The target is a nucleotidyltransferase family protein from Methanosarcina.

Target sequence: MMPDFDVNGNIPVCNSSGIIESDIKEFHDYFVDAFQSSNTRLKIFKGYLNYCKALISFNVPIIQWFNGSFTSQKNDPNDIDFVTHFDGATLDSLDKHSKNKFYSLGPFNEVRSLYMCHAFFVPLYYETNGELVDESKKQIDFWKKHFGHDRGKNPKAIIELKFNDLLLFYNFYERYK

Starting binder: SNAKLIAVKFGFYLSRILLAAEDGDDALRDRLSREVSAIINPKQKRELADYLRDDVGLTEAQIAAVIN

Here is the predicted structure of the unmutated complex.
């Protein structure tokens, strides 16, 4: 259950992890539908859905963490900010063309222009190669710290989407396409 | 592989450089740029470029955007 915004306009930390596991329906209802007077949130959400449709087409397991004003009480954010954690071994198994297309969805000005998404990547490695695993942990820790505080260094929760119900995602994609 | 680890580390530096640039923090951006240059020598940059071209399939323009 998503808590109400705190006095700083953030979703407050409400558990030991600082991460609130959500789904696309709760995300939509809380950050789009609840902002009936917003001039930007619906357009941004449509862009986000288009981005995610492109991203999930590669069948690489992903988890997203969200930051910025879209997950705050600000009425009219300018974009949606998130990091996509992706399964590194699965991505590495894709052909060259698919890898190229996947990485084109990174934090480039073209992506921001086309999708209104400020989207970053974290490769996740779980194998016995300790250096890759350690690097994944280092990057996860950085994004958890960075997204876990607002610009004033006030603690806030990180909203997480796992994309484990693709039918639910496609229902929203079709609704807003 | 060593090239994959280099690519993963380099990508992380790029993300942090982009965040610093967005925040207008020129000192941090410049420090991160110097740090990545100190960690990835010219030989490792060539290996990274070859990996991105040959294994990932990036165009030369995309490679330049990643490395620069």
């Amino acid at each position: 259950m998503m808590p109400d915004f705190d006095v700083n306009g953030n979703i407050p930390v409400c558990n030991s992890s600082g991460i609130i596991e959500s789904d696309i329906k709760e995300f939509h209802d809380y950050f789009v539908d609840a902002f009936q007077s917003s001039n930007t949130r619906l357009k941004i959400f449509k862009g986000y859905l288009n981005y995610c449709k492109a991203l999930i087409s590669f069948n690489v397991p992903i988890i997203q963490w969200f930051n910025g004003s879209f997950t705050s009480q600000k009425n009219d954010p300018n974009d949606i900010d998130f990091v996509t954690h992706f399964d590194g071994a699965t991505l590495d198994s894709l052909d060259k063309h698919s890898k190229n297309k996947f990485y084109s969805l990174g934090p480039f000005n073209e992506v921001r222009s086309l999708y209104m998404c400020h989207a970053f990547f974290v490769p996740l490695y779980y194998e016995t190669n300790g250096e890759l695993v350690d690097e994944s942990k280092k990057q996860i820790d950085f994004w958890k710290k960075h997204f876990g505080h607002d610009r004033g260094k006030n603690p806030k929760a990180i909203i997480e989407l796992k994309f484990n119900d693709l039918l639910l995602f496609y229902n929203f994609y079709e609704r807003y396409k | 592989s060593n090239a994959k680890l280099i690519a993963v580390k380099f990508g992380f530096y790029l993300s942090r450089i982009l965040l610093a640039a967005e925040d207008g923090d020129d000192a941090l951006r410049d420090r991160l740029s110097r740090e990545v240059s100190a960690i990835i020598n010219p030989k490792q940059k060539r290996e990274l470029a070859d990996y991105l071209r040959d294994d990932v399939g990036l165009t030369e323009a995309q490679i330049a955007a990643v490395i620069n």

All structures and outcomes here are computed predictions, not measurements, and real binding may differ.

## Mutant 1

Is this binder improved by swapping Phe12 to Pro, Asp23 to Thr and Asp54 to Glu?

Prediction: It appears not; binding worsens sharply. In the starting binder, Phe12 lies against the target's Lys138, Gln139 and Phe142, Asp23 forms a salt bridge with target Arg151, and the backbone of Asp54 hydrogen-bonds to target Lys96. The mutant cannot be placed reliably on the target. Proline may disrupt the first helix, but the three swaps are not tested separately.

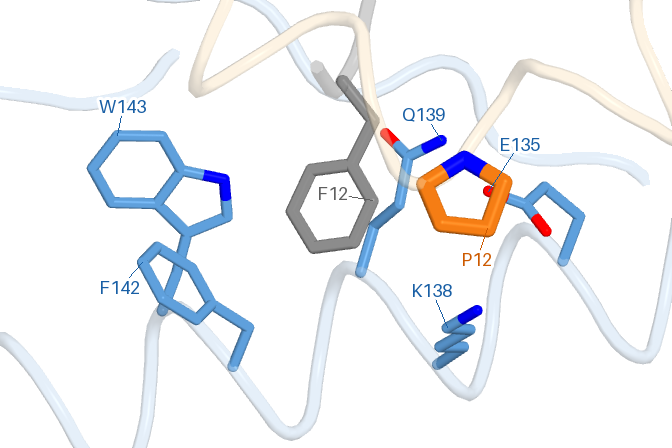
Phe12 to Pro, overlaid on the earlier pose, with the old side chain gray, the new one orange, and target residues including Lys138, Gln139 and Phe142 blue. The close-ups each come from a single predicted structure, whose polar contacts are dashed; a bond that most other predictions lack is treated as absent in the text.

## Mutant 2

Could swapping Leu14 to Arg weaken the interaction with the target?

Prediction: Unlikely; it should strengthen it. Leu14, in the binder's first helix, has no lasting contact with the target. Arginine is longer and ends in hydrogen-bond donors, and it reaches the backbone of target Pro107, which may explain the gain. Elsewhere, binder Val8 meets target Leu132, binder Ala65 meets target Phe108, and the backbone of binder Arg53 bonds to target Lys96. This becomes the best design so far.

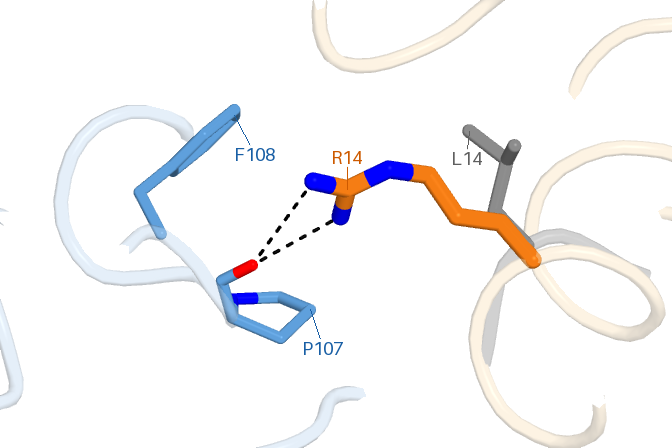
Leu14 to Arg, with target Pro107 and Phe108.

## Mutant 3

Does swapping Ile67 to Met improve recognition of the target?

Prediction: No; recognition is essentially unaffected. Neither side chain engages the target steadily from this loop at the binder's end, and Ile67 stays.

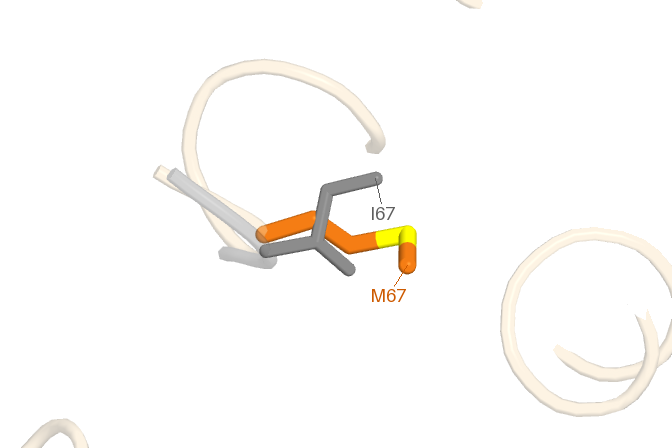
Ile67 to Met, with no target residue close enough to draw.

## Mutant 4

Is the binder improved by swapping Ser33 to Thr?

Prediction: It appears not; little changes. The swap adds a methyl group in the second helix, where neither residue keeps contact with the target. The best design so far is unchanged.

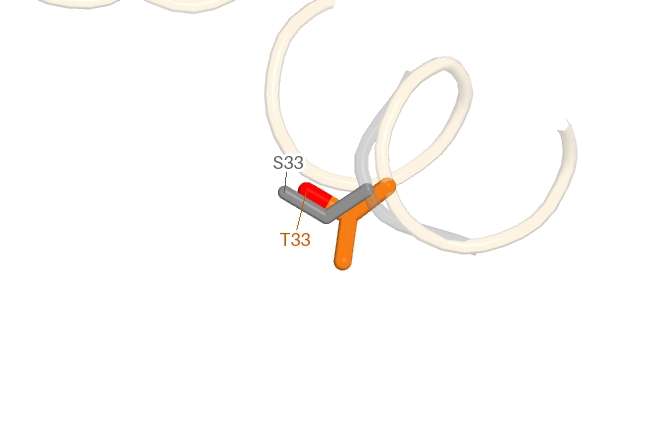
Ser33 to Thr, with no target residue nearby.

## Mutant 5

Could swapping Asn2 to Arg loosen the binder's hold?

Prediction: Unlikely; it should stay similar. The target's Glu131 is near the start of the first helix and might seem a natural partner for arginine, but neither residue forms a stable contact. Nearby opposite charges do not guarantee a salt bridge. The swap is dropped.

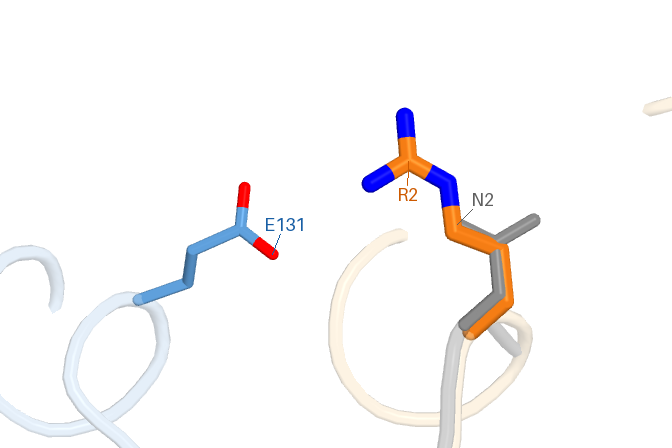
Asn2 to Arg, with target Glu131.

## Mutant 6

Does swapping Phe12 to His, Glu22 to Asp and Leu58 to Tyr confer better recognition?

Prediction: No; recognition is about the same. Binder His12 still offers a flat ring to target Gln139 and Phe142, though it loses Lys138. The shorter Asp22 keeps the salt bridge to target Arg112 and hydrogen-bonds to target His118, which Glu22 rests against. In a binder loop, Tyr58 settles against target Tyr103, which leucine only grazes. The main chemistry seems preserved, and none of the swaps is kept.

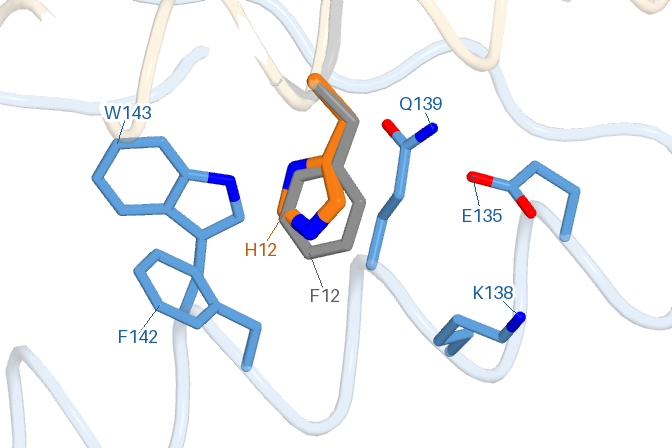
Phe12 to His, with target residues including Lys138, Gln139 and Phe142.

## Mutant 7

Is the binder improved by swapping Phe10 to Leu, Ser33 to Thr and Ala38 to Pro?

Prediction: It appears so, and by a large margin. Position 10 is in the first helix and the other two are in the second, and none contacts the target steadily before or after.

The contacts change elsewhere. Tyr51, in the binder's third helix, now lies against target Phe108 and hydrogen-bonds to the backbone of target Pro107, while binder Leu5 takes over from Val8 against target Glu135. Binder Arg14 and Leu18 lose their contacts with target Pro107. The swaps probably act indirectly, by altering how the helices sit. All three join Arg14 in the best design so far.

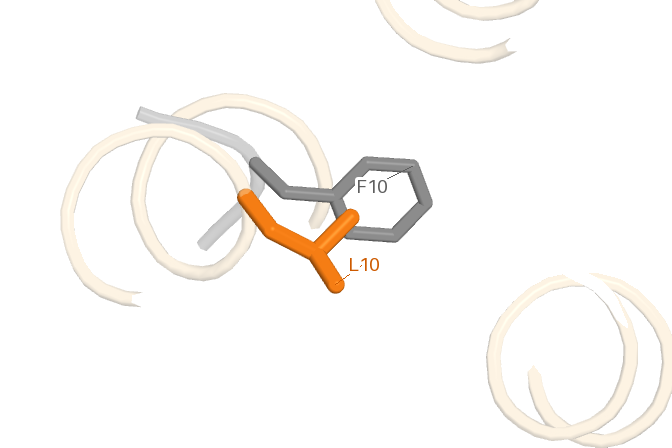
Phe10 to Leu, with no target residue within drawing range.

## Mutant 8

Could swapping Pro38 back to Ala weaken the interaction?

Prediction: Yes, it likely weakens it greatly. Neither residue holds on to the target, yet with alanine, binder Tyr51 loses target Pro107 and Phe108. The backbone of binder Asp54 trades target Asn109 for Lys96, and new contacts from binder Arg14 to target Phe108 and from the Asp55 backbone to target Lys99 apparently cannot compensate.

Leu10 and Thr33 therefore do not sustain the predicted gain without Pro38. Proline restricts the backbone, which here may help position the third helix. Pro38 stays.

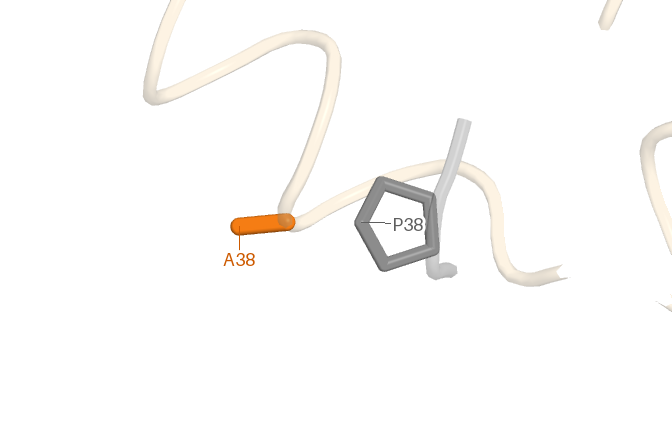
Pro38 to Ala, with the old binder overlaid on the new pose and no target residue nearby.

## Mutant 9

Does swapping Ser1 to Asn help the binder recognize its target?

Prediction: No; recognition hardly changes. At the tip of the binder, serine only brushes target Asn129, and asparagine brushes target Leu132 as well. Such glancing contacts seem to add little, and Ser1 remains.

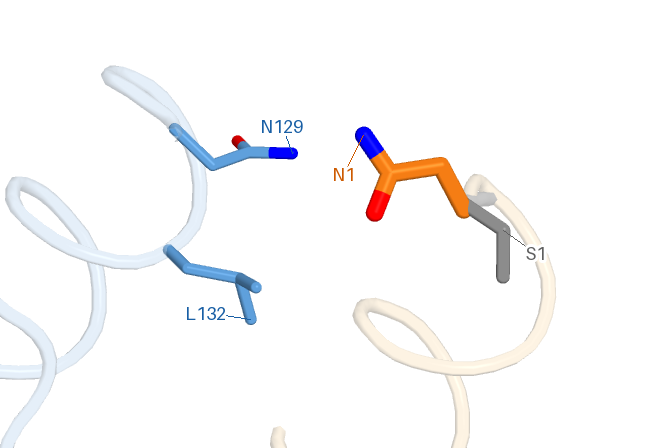
Ser1 to Asn, with target Asn129 and Leu132.

## Mutant 10

Is the binder improved by swapping Leu5 to Asn, Leu19 to Ser and Asp55 to Leu?

Prediction: It appears not; binding becomes much worse. Before the swaps, binder Leu5 rests on target Glu131, Leu132 and Glu135, and binder Leu19 nestles among the rings of target Phe120, Phe142, Trp143 and His146. Binder Asp55 touches target Phe108 and bonds to the backbone of target Asn109.

The mutant has no dependable binding position and is discarded. A small, polar serine would fill that aromatic patch poorly, and leucine cannot make aspartate's hydrogen bond, but any of the three swaps could contribute.

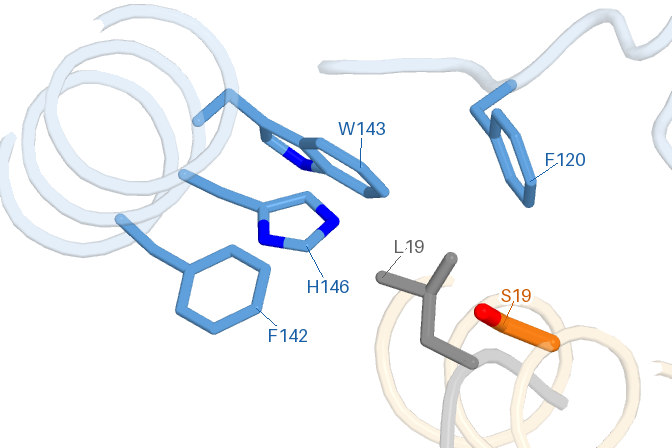
Leu19 to Ser, with target Phe120, Phe142, Trp143 and His146.

## Mutant 11

Could swapping Val8 to Asn, Lys9 to His and Arg14 to Ile weaken the interaction?

Prediction: Yes, it likely weakens it severely. In the best design so far, Val8 fits against target Pro123 and Leu132 while its backbone bonds to target Gln139. Binder Lys9 lies along target Glu135, and Arg14 just skims target Phe108.

No trustworthy arrangement emerges for the mutant, so it is set aside. Polar asparagine may suit valine's hydrophobic site badly, and histidine gives up most of the positive charge beside a glutamate, though the individual effects are unknown.

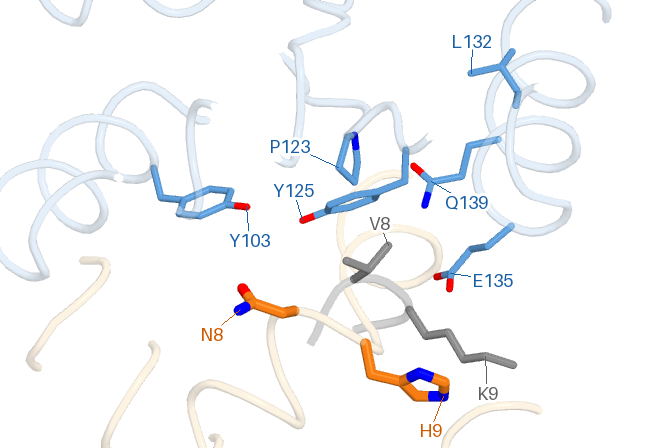
Val8 to Asn and Lys9 to His, with target residues including Pro123, Leu132, Glu135 and Gln139.

## Mutant 12

Does swapping Leu5 to Val improve recognition?

Prediction: No; recognition stays much as it is. The shorter valine, early in the first helix, still reaches target Glu131 and Leu132. It loses target Glu135, but binder Val8 picks that up, perhaps offsetting the loss. Leu5 is retained.

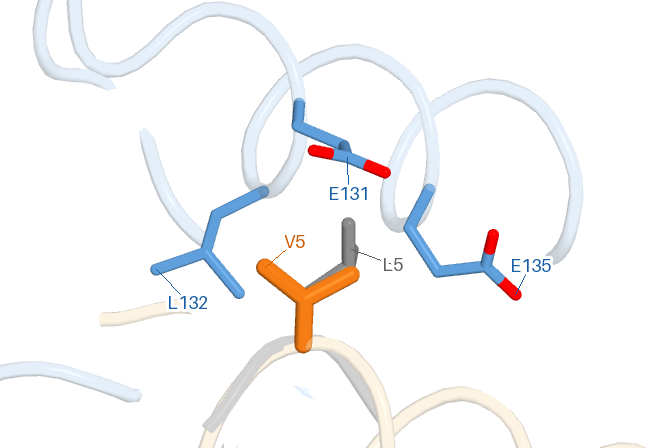
Leu5 to Val, with target Glu131, Leu132 and Glu135.

## Mutant 13

Is the binder improved by swapping Asp26 to Glu, Tyr51 to Phe and Glu60 to Asp?

Prediction: It appears not; binding is about level. Positions 26 and 60, in the second and fourth helices, have no regular target partner either way. Binder Phe51 keeps its ring against target Phe108 but lacks the hydroxyl that bonds to the backbone of target Pro107.

That bond may be dispensable, although new contacts could mask its loss: binder Leu18 meets target Pro107, and binder Asp23 forms a salt bridge with target Arg151. These swaps are not carried forward.

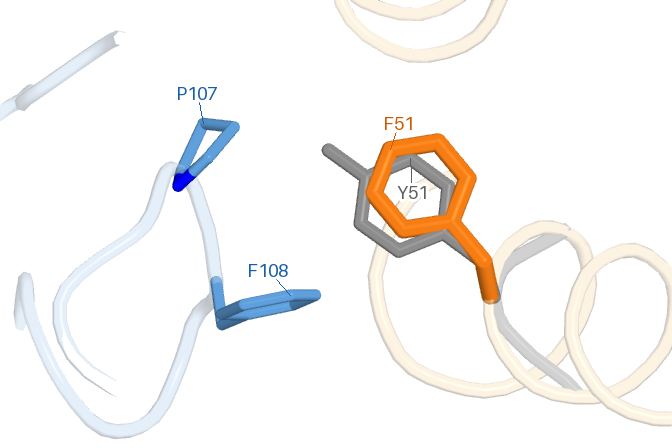
Tyr51 to Phe, with target Pro107 and Phe108.

## Mutant 14

Could swapping Asp55 to Asn weaken binding?

Prediction: Unlikely; it should remain comparable. From the third helix, both side chains lean on target Phe108 and hydrogen-bond to the backbone of target Asn109. Shape and hydrogen bonding seem to matter more here than negative charge. Asp55 stays.

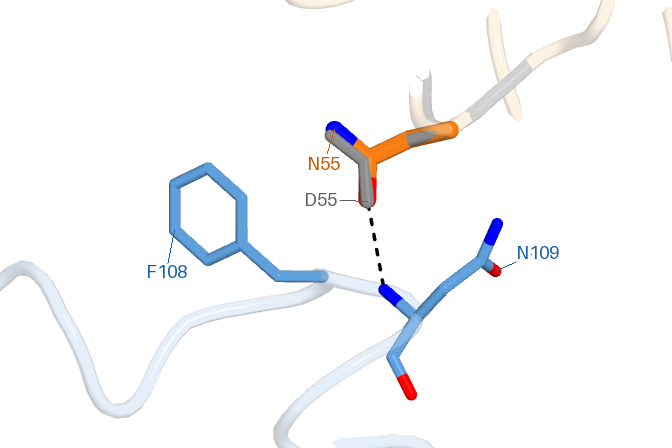
Asp55 to Asn, with target Phe108 and Asn109.

## Mutant 15

Does swapping Leu5 to Gly confer better recognition?

Prediction: No; recognition is largely unaffected. Glycine gives up leucine's contacts with target Glu131 and Glu135 and scarcely reaches target Leu132, while binder Val8 again covers Glu135. Despite its place in the interface, the leucine side chain appears to contribute little. The swap is not adopted.

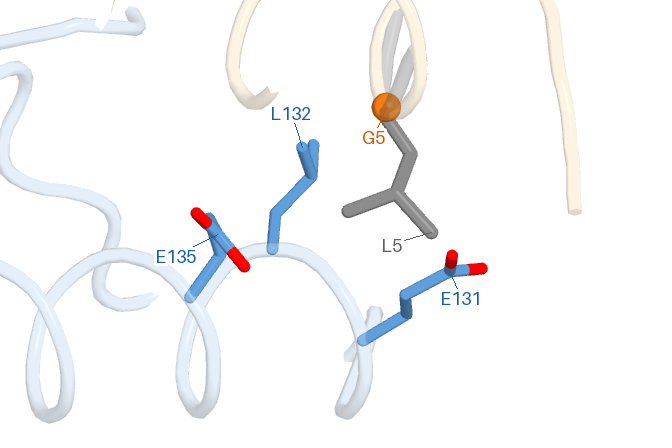
Leu5 to Gly, with target Glu131, Leu132 and Glu135.

## Mutant 16

Is the binder improved by swapping Ile6 to Thr, Arg16 to Met and Asp55 to Asn?

Prediction: It appears not; nothing much changes. In the first helix, position 6 makes no persistent target contact in either form, and Met16 lies against target Phe142 as arginine does, suggesting that this contact needs no charge. Binder Asn55 again preserves the contacts with target Phe108 and Asn109. The best design so far stands.

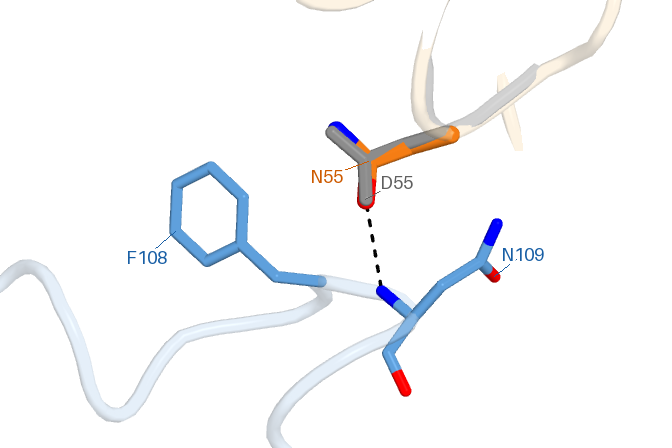
Asp55 to Asn, beside target Phe108 and Asn109.

## What the target wants

The best design overall carries Phe10 to Leu, Leu14 to Arg, Ser33 to Thr and Ala38 to Pro, and is predicted to bind far better than the starting binder.

Final binder: SNAKLIAVKLGFYRSRILLAAEDGDDALRDRLTREVSPIINPKQKRELADYLRDDVGLTEAQIAAVIN

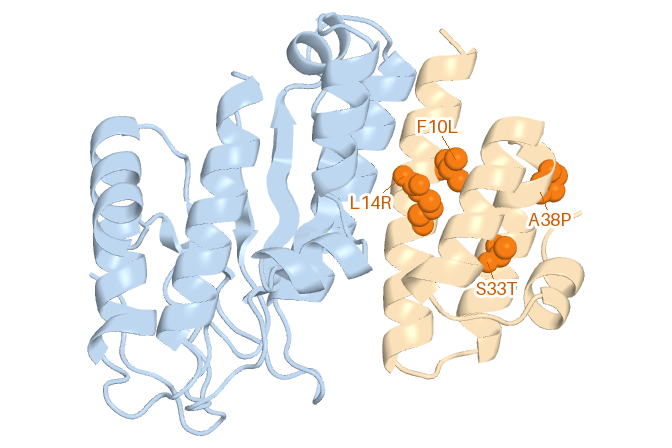
The final complex, with the target pale blue, the binder pale orange and the side chains that differ from the start as orange spheres.

The predictions favor a first helix with a hydrophobic face: Val8 against target Pro123 and Leu132, a ring at position 12 against target Gln139 and Phe142, and Leu19 among target Phe120, Phe142, Trp143 and His146. The binder's small Ser15 and nonpolar Leu18 help cover target Phe120. Salt bridges flank this face, from binder Lys4 to target Asp92 and from an acidic residue at 22 to target Arg112.

They also favor a third helix that meets the target from Pro107 to Asn109, with an aromatic ring at binder position 51 and Asp or Asn at 55. Pro38 appears to support this arrangement from outside the interface. Arg14 helps when introduced, although its hydrogen bond is absent from the final model.

Binder position 5 tolerates Val or Gly, position 16 tolerates Met, and the swaps tried near the chain ends change little. The predictions argue against returning Pro38 to Ala. They also suggest avoiding proline at 12 and polar side chains at 8 and 19, though those warnings rest on mutants with several swaps at once.